# Mutating a minibinder against a Gluconobacter LUD domain-containing protein

The target was a LUD domain-containing protein from Gluconobacter.

Target sequence: MSGSREAILGAIRSTHLQGEHPRPAVPLFDQAAPADLKALFQKSLERMGGKMLLTDVADPMAPVRQAIVKPGPVVSCVPEFEGDMKITPHTKPTDIAPVEYAVLRAAFGVAETGSLCFTEKQLHVNTTGFLPQHLIVLLDPAQIVYNLHNAYQRPEWLQAHYAVFQSGPSATADIEGVLVHGAQGVRSLSVLFQP

Starting binder: GKLTYQWNLLIKFRNDDEDDDDPKDKYLNIIAKKDEDEEEITVFVKISDSNGDSLEKEYEILPKDQKKFLIALVEEFS

Predicted complex (target, then binder):
Amino acid sequence: MSGSREAILGAIRSTHLQGEHPRPAVPLFDQAAPADLKALFQKSLERMGGKMLLTDVADPMAPVRQAIVKPGPVVSCVPEFEGDMKITPHTKPTDIAPVEYAVLRAAFGVAETGSLCFTEKQLHVNTTGFLPQHLIVLLDPAQIVYNLHNAYQRPEWLQAHYAVFQSGPSATADIEGVLVHGAQGVRSLSVLFQP
Amino acid sequence: GKLTYQWNLLIKFRNDDEDDDDPKDKYLNIIAKKDEDEEEITVFVKISDSNGDSLEKEYEILPKDQKKFLIALVEEFS
Repeated sequence: MSGSREAILGAIRSTHLQGEHPRPAVPLFDQAAPADLKALFQKSLERMGGKMLLTDVADPMAPVRQAIVKPGPVVSCVPEFEGDMKITPHTKPTDIAPVEYAVLRAAFGVAETGSLCFTEKQLHVNTTGFLPQHLIVLLDPAQIVYNLHNAYQRPEWLQAHYAVFQSGPSATADIEGVLVHGAQGVRSLSVLFQP
Repeated sequence: GKLTYQWNLLIKFRNDDEDDDDPKDKYLNIIAKKDEDEEEITVFVKISDSNGDSLEKEYEILPKDQKKFLIALVEEFS
């Protein structure tokens, strides 16, 4: 289907919300959290096709620079790293779509699923969390929770006006072959532990 | 090969209008799947809200249209 933007919007608008289901509640889990959430997060992330970057104490942003191998616009939403394309109050999603790399900070991570949450506090343009070809994410390891139940109780999730959350191992940002994903969607997700 | 590729997004939008009867929170869950040997991407979209109402719809799109589809979906829903 190669319909226009208006055709896509028309199909969405014609859809009526008629659900009979209550808002899903995350079941309470009384499991004890594992002692090493940082290690569990890395294991879960890598299981789902993401990449954990190696830390560099002498030059904390060197792993980020080394991860940027393809030419193209680089956007940064973090003060620790300077990109080459500026985001302004006039930047639109269509301006973000061609971005090759976005450097972001996650609000928190979920160890069991290898998932990351971004809110409007981390995203200068809301679509930066999913339109760029590659995401490089700074994650404070102190901001890792065990599971989705814990995640949905975080103030960052509950209070956000806009949040993007990539969920767990049953649902992951998979990386396809370069040609299939080249023009569309996130092709890779890399994470650097950074307090 | 015969790989199946998938990625998921959950997006939350908040309505701050306390006097509005509209739901306070709306959720957009997007699950995109593609088999390696298929030309189109299957996109499952679930729209839900804090009142418990939900709707699911399935689309088939070409990979070249994926970013346009996502932009349109987020702009309409937000």

Every structure and binding outcome described here was computed, and none was measured.

## The first strand and the helix

The first step paired Trp7His with Tyr59Asp, and predicted binding weakened relative to the starting binder. On the binder's first strand, Trp7 had only brushed target His181, whereas His7 rested against target Ser170. On the fourth strand, Asp59 gave up the tyrosine's light contact with target Ala11 and Ile12. The binder shifted, and its Leu9 and Ile11 left target Phe130, a hydrophobic loss that may explain the decline.

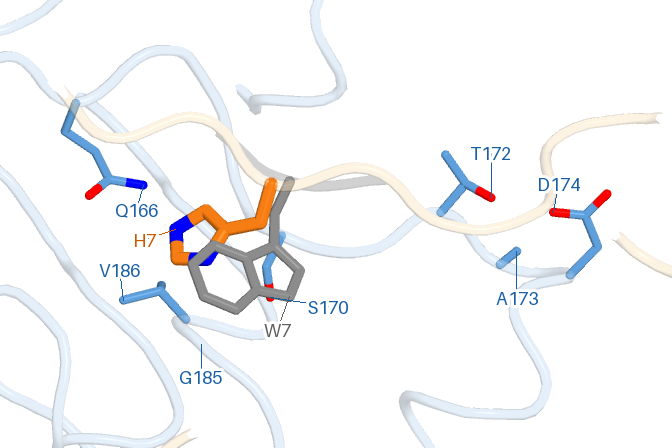
Trp7His, with the old side chain in gray, the new one in orange and target residues, including Ser170, in blue. Here and below, any dashes link polar atoms that lie close in one sampled model; some don't hold up in repeat predictions, and the text doesn't count them.

Next came Gln6His with Asn8His, and modelled binding held about steady. Both first-strand positions went from glancing contacts to backbone hydrogen bonds, His6 with target Ser170 and His8 with target Ser167. Such bonds need no particular side chain, and the extra pairing brought no clear benefit, so the parent sequence stayed.

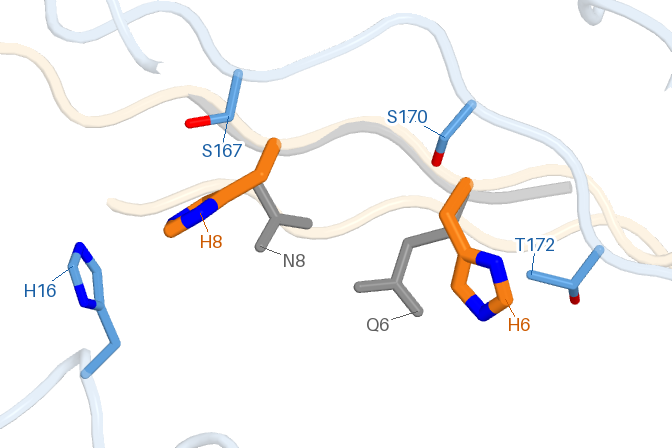
Gln6His and Asn8His near target Ser167 and Ser170, with the old binder laid onto the new pose.

For Leu70Ser with Ala72Gly, the predicted verdict was strongly unfavorable. In the binder's helix, Leu70 had lain against target Phe130 and Leu131, and Ala72 against target Ile8. Neither replacement kept a steady contact. Serine is too small and polar to cover such a patch, and glycine tends to loosen helices, so either could have contributed.

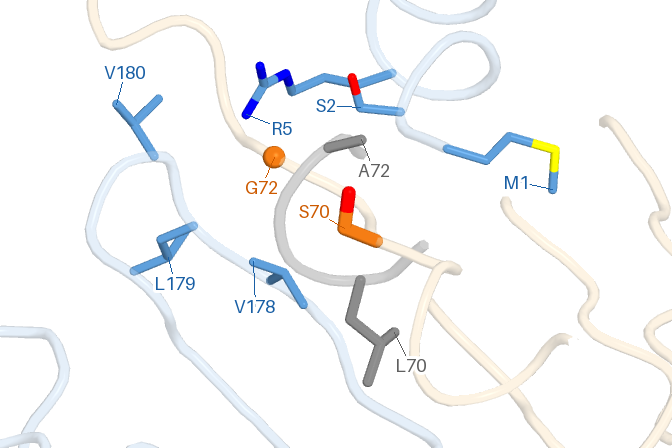
Leu70Ser and Ala72Gly with target Arg5, Val178 and Val180, the old binder overlaid on the new pose.

## Along the first strand

Within the binder, Gln6Ile, Leu55Lys and Glu60Thr left predicted affinity about the same and were not kept. Ile6 grazed target Ser170 much as glutamine had. On the fourth strand, position 60 stayed out of contact, while Lys55 lost the leucine's packing against target Thr15, His16 and Leu17, suggesting that this patch contributed little.

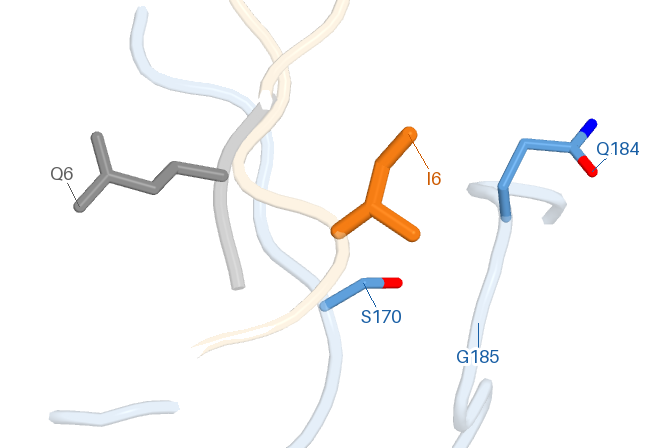
Gln6Ile with target Ser170, Gln184 and Gly185, the old binder overlaid on the new pose.

When Lys12Trp and Asp65Phe were applied, binding was expected to weaken. Binder Lys12 had lain along target Trp157 and hydrogen-bonded to the backbone of that residue and Leu158. Tryptophan kept the packing and the pairing with target Ala163 but lost those side-chain bonds, which suit a flexible amine. Binder Leu10 and Tyr27 also came off target Trp157. Helix position 65 had no steady contact either way, making position 12 the likelier cause.

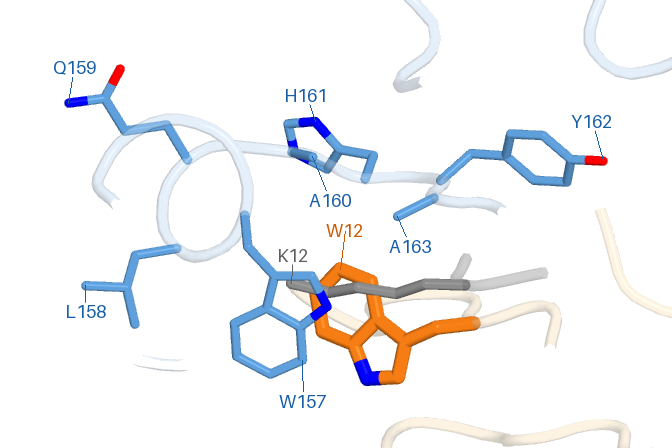
Lys12Trp beside target Trp157, Leu158 and Ala163.

On the next prediction, Ile11Leu, Phe13Met and Glu40Gln made binding little different. Binder position 11 kept target Phe130 and traded Tyr162 for Val164, while Met13 covered target Tyr162 as phenylalanine had. Loop position 40 stayed off the interface. This face of the strand seemed to tolerate hydrophobic swaps, though none was carried forward.

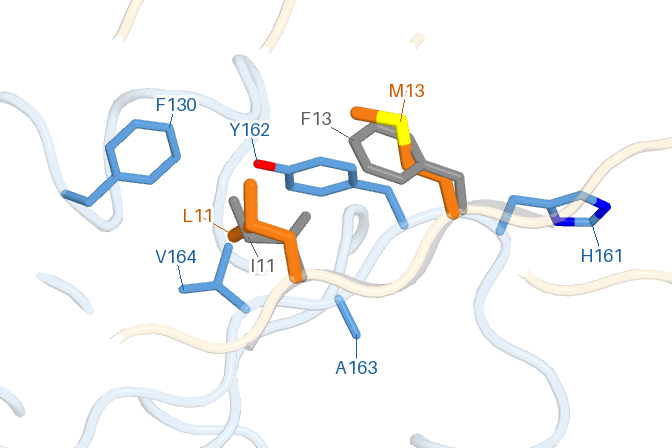
Ile11Leu and Phe13Met with target Phe130, Tyr162 and Val164.

The call for Gln6Lys with Leu10Phe was improved predicted binding, and both mutations entered the parent sequence. Binder Phe10 met the same target residues as leucine, Tyr152, Trp157 and Phe165, and kept the backbone bond to Phe165. A larger, flat ring plausibly suited this aromatic cluster better. However, Lys6 also gained a hydrogen bond from its backbone to target Ser170 as the binder shifted, so the credit could not be divided.

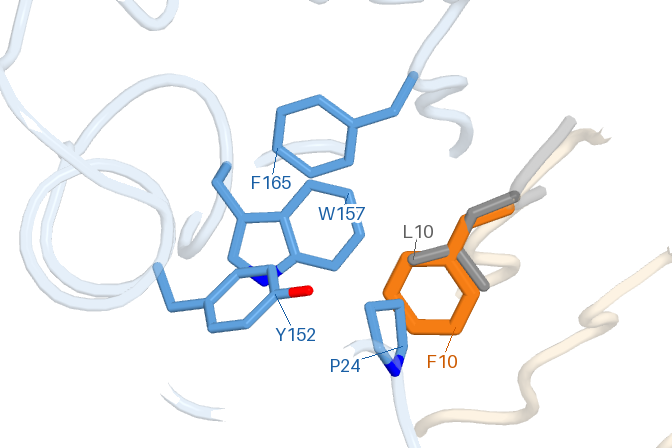
Leu10Phe among target Pro24, Tyr152, Trp157 and Phe165.

Arg14Tyr and Asp65Ser were tried on this new parent sequence, and modelled binding dropped. Binder Tyr14 preserved the packing and backbone pairing with target His161 but lost arginine's hydrogen bond to the backbone of target Leu158. Binder Asp16 also lost its bond to that histidine. Position 65 again made no steady contact, so the result probably reflected the loss of a long hydrogen-bond donor at 14.

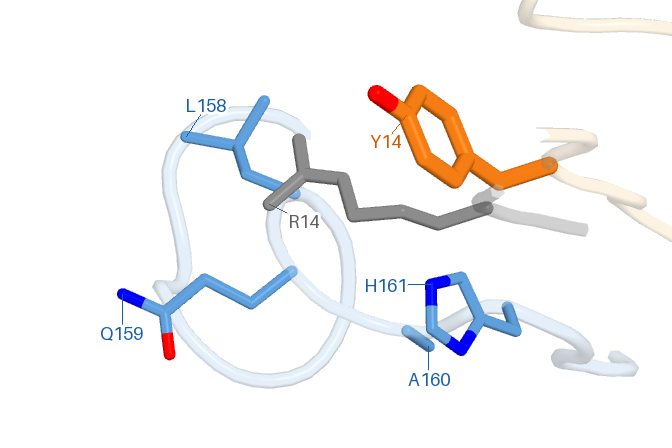
Arg14Tyr beside target Leu158 and His161.

## The flanking strands and charged side chains

For Lys34Met with Glu75Ala, the computed verdict was neutral, and the parent sequence stayed. Lys34, on the binder's second strand, had touched target Ala183, and helix residue Glu75 had formed a salt bridge with target Arg5. Both contacts disappeared. Either they mattered little, or new contacts from binder Tyr5 and Lys6 compensated in the shifted complex.

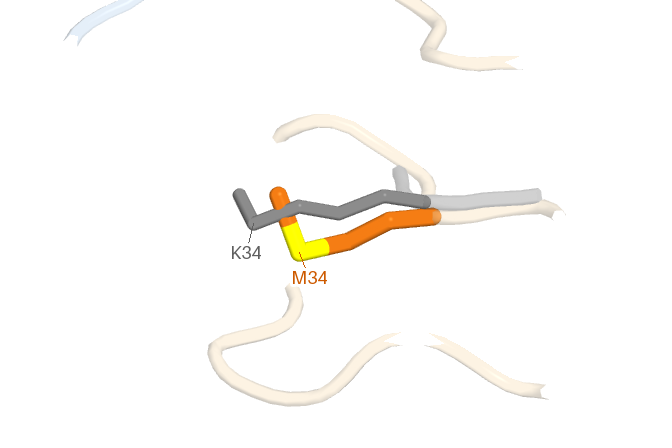
Lys34Met, with the old binder overlaid on the new pose and no target residue close enough to draw.

Two charged substitutions in the binder, Leu55Glu and Glu56Lys, did not appreciably alter its predicted affinity and were set aside. Glu55 gave up the leucine's contacts with target His16 and Leu17, and position 56 had none to lose. Once more, this fourth-strand packing looked dispensable.

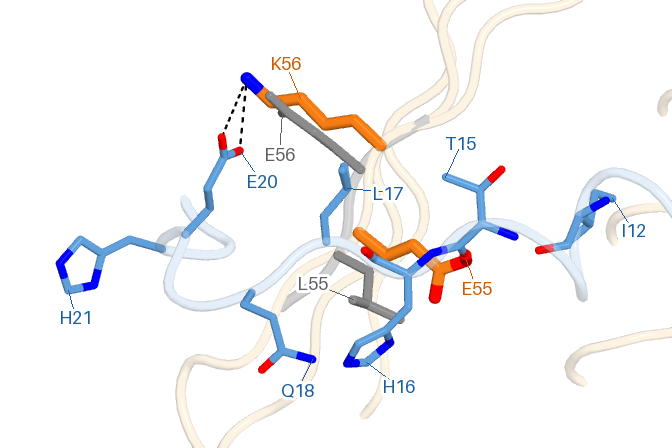
Leu55Glu and Glu56Lys near target Thr15, His16 and Leu17.

With Lys12Ile, Arg14Thr and Glu56Asn applied, binding was expected to weaken sharply. The binder could no longer be placed reliably, so its new contacts were unknown. In the parent sequence, Lys12 had donated hydrogen bonds to the target backbone at Trp157, Leu158 and Ala160, and Arg14 to Leu158. Isoleucine has no donor and threonine has little reach, so losing both long side chains seemed a likelier cause than changing position 56.

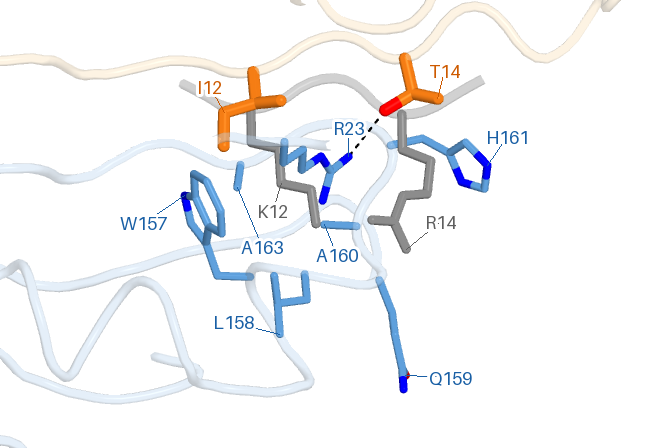
Lys12Ile and Arg14Thr with target Trp157, Leu158, Ala160 and His161.

## The helix face and the binder's N-terminal end

In the following prediction, Tyr59Phe, Leu73Gln and Val74Phe made binding weaker. In the binder's helix, Val74 had touched target Phe130, and Phe74 reached target Pro93, Asn126, Thr127 and Tyr162 as well. But polar Gln73 lost the leucine's contact with target Ile12, Phe59 lost the tyrosine's faint contacts, and binder Phe69 left target Ile8. The bulkier ring may have displaced the helix, although its effect was not isolated.

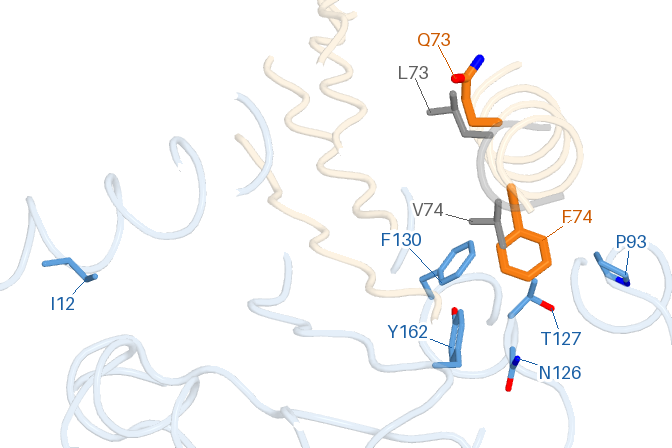
Val74Phe and Leu73Gln with target Ile12, Pro93, Phe130 and Tyr162.

Thr4Ile, Asn8His and Leu9Ala together improved predicted binding relative to the parent sequence, and all three were carried forward. Binder Thr4 had hydrogen-bonded to target Thr172; Ile4 paired with that residue's backbone and added hydrophobic packing against target Ile175. His8 turned a glancing contact into backbone pairing with target Ser167, as it had earlier without clear gain.

Ala9 gave up the leucine's contact with target Phe130, and binder Trp7 moved from target Gln184 and Gly185 onto that ring, while binder Tyr5 gained target Pro169 and Val186. The small alanine may have made room for the tryptophan, but no single mutation could be credited.

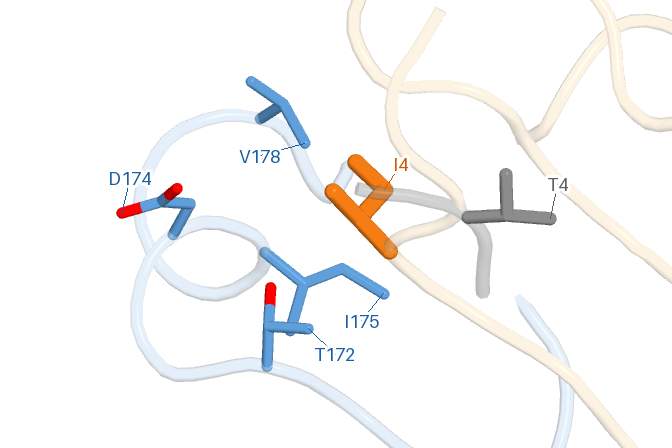
Thr4Ile near target Thr172 and Ile175, with the old binder overlaid on the new pose.

The next step tried Tyr5His with Glu76Leu, and modelled binding fell. Binder Tyr5 had nestled against target Pro169 and Ile175 while hydrogen-bonding to the backbone of Val186. The shorter histidine exchanged all of this for contact with target Leu179. In the helix, Leu76 lost the glutamate's contact with target Leu9. Tyrosine's ring and hydroxyl were plausibly the greater loss.

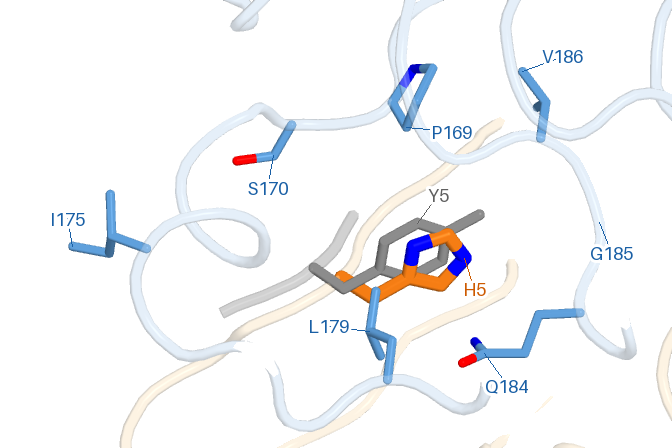
Tyr5His among target Pro169, Ile175, Leu179 and Val186.

## The fourth strand and the first

For Glu18Pro, Asp25Tyr and Leu55Glu, the predicted verdict was neutral. Binder loop position 18 remained out of contact, and Tyr25, on the second strand, newly grazed target Leu158. Leu55 had no steady partner in this parent sequence, whereas Glu55 reached target Ile12. Binder Asp16 lost its hydrogen bond to target His161, perhaps offsetting these modest additions, and none was kept.

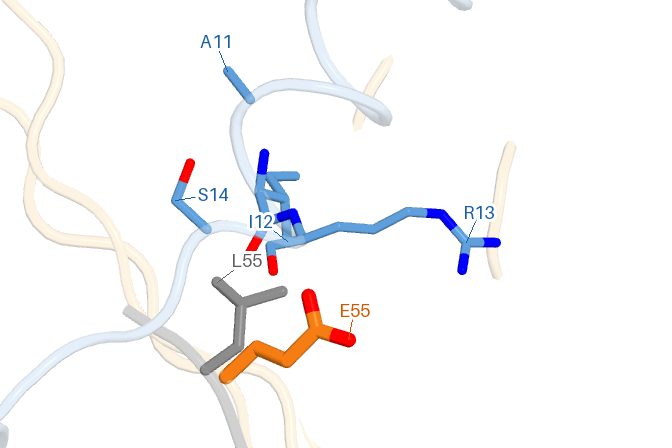
Leu55Glu near target Ala11, Ile12 and Arg13.

Within the binder, His8Arg and Asp53Phe left computed affinity essentially unchanged, so the parent sequence stood. Arg8 kept the pairing with target Ser167, consistent with a position that worked mainly through its backbone. On the fourth strand, Asp53 had skimmed target Leu17, and Phe53 settled against target His21 without evident benefit.

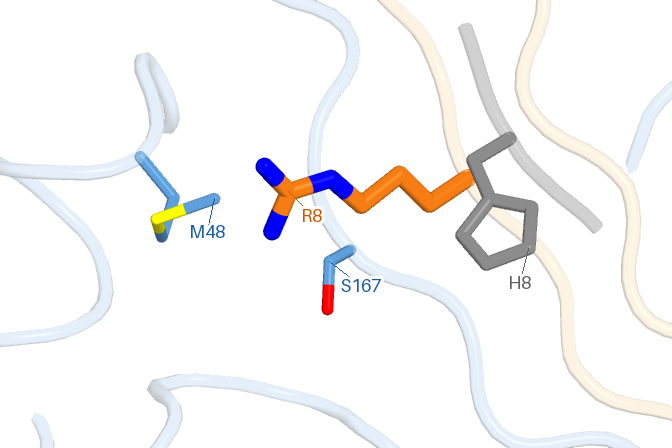
His8Arg with target Met48 and Ser167.

When Leu3Ser and Trp7Tyr were introduced, binding was predicted to weaken greatly. Binder Trp7 had spanned target Phe130, Gln166, Pro169 and Val186, and the smaller tyrosine reached only Phe130 and Gln166. Binder Tyr5 also lost its hold on target Pro169, Ile175 and Val186. Loop residue Leu3 had merely brushed target Thr172, a contact serine lacked, so the likelier explanation was that the broad indole had supported this whole region.

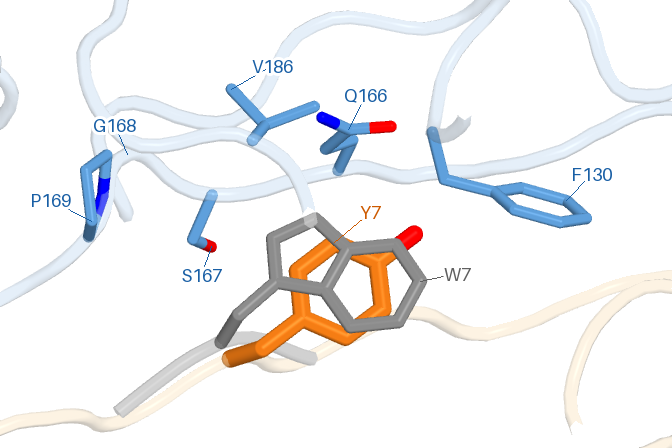
Trp7Tyr among target Phe130, Gln166, Pro169 and Val186.

On this step's prediction, Gly52Asp with Leu55Ser made binding weaker. Binder Gly52 had lightly touched target Glu20 and His21, Asp52 did not, and position 55 had no steady contact either way. These local changes did not explain the result. The effect may have been indirect, since the binder shifted, its Trp7 left target Val186, and its Gln66 and Lys67 lost hydrogen bonds to the target backbone.

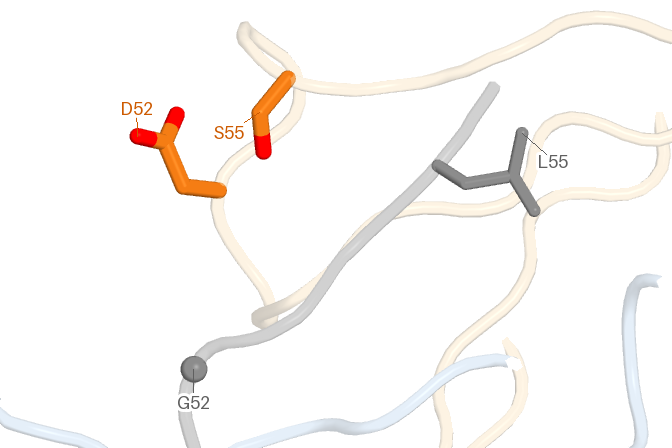
Gly52Asp and Leu55Ser, with the old binder overlaid on the new pose and no target residue within drawing distance.

## The whole interface

The best design carried Thr4Ile, Gln6Lys, Asn8His, Leu9Ala and Leu10Phe. It was predicted to bind better than the starting binder, with a confidently modelled interface.

Final binder: GKLIYKWHAFIKFRNDDEDDDDPKDKYLNIIAKKDEDEEEITVFVKISDSNGDSLEKEYEILPKDQKKFLIALVEEFS

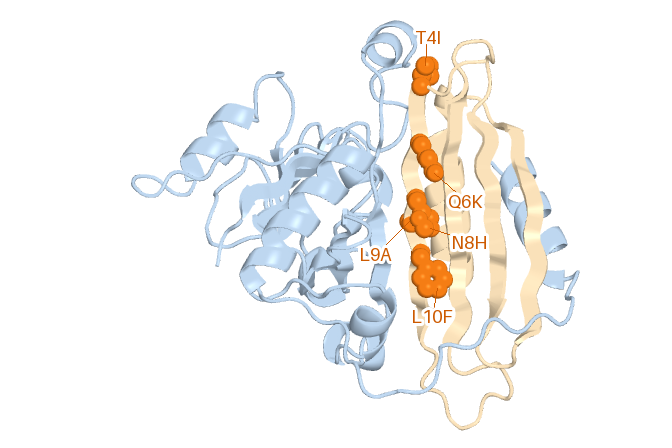
The final complex, with the target in pale blue, the binder in pale orange and side chains that differ from the start as orange spheres.

The predictions favored a binder whose first strand paired with the target backbone at intervals from His161 to Thr172. Along that strand, they favored isoleucine at 4 against target Ile175, tyrosine at 5 and tryptophan at 7 around target Pro169 and Val186, a small residue at 9, and phenylalanine at 10 among target Tyr152, Trp157 and Phe165. Binder positions 11 and 13 accepted other hydrophobic residues, while 12 and 14 appeared to need long donors, lysine and arginine, to reach the target backbone around Leu158. In the binder's helix, aliphatic residues at 70, 71 and 74 covered the target patch around Phe130 and Leu131.

Binder positions 6 and 8 looked tolerant, and extra fourth-strand contacts brought no predicted gain. Because mutations always came in groups, each preference remained an inference. The predictions weighed most heavily against designs that shrank the binder's Trp7, removed its Lys12 and Arg14 together, or cut its helix contacts at 70 and 72 down to serine and glycine.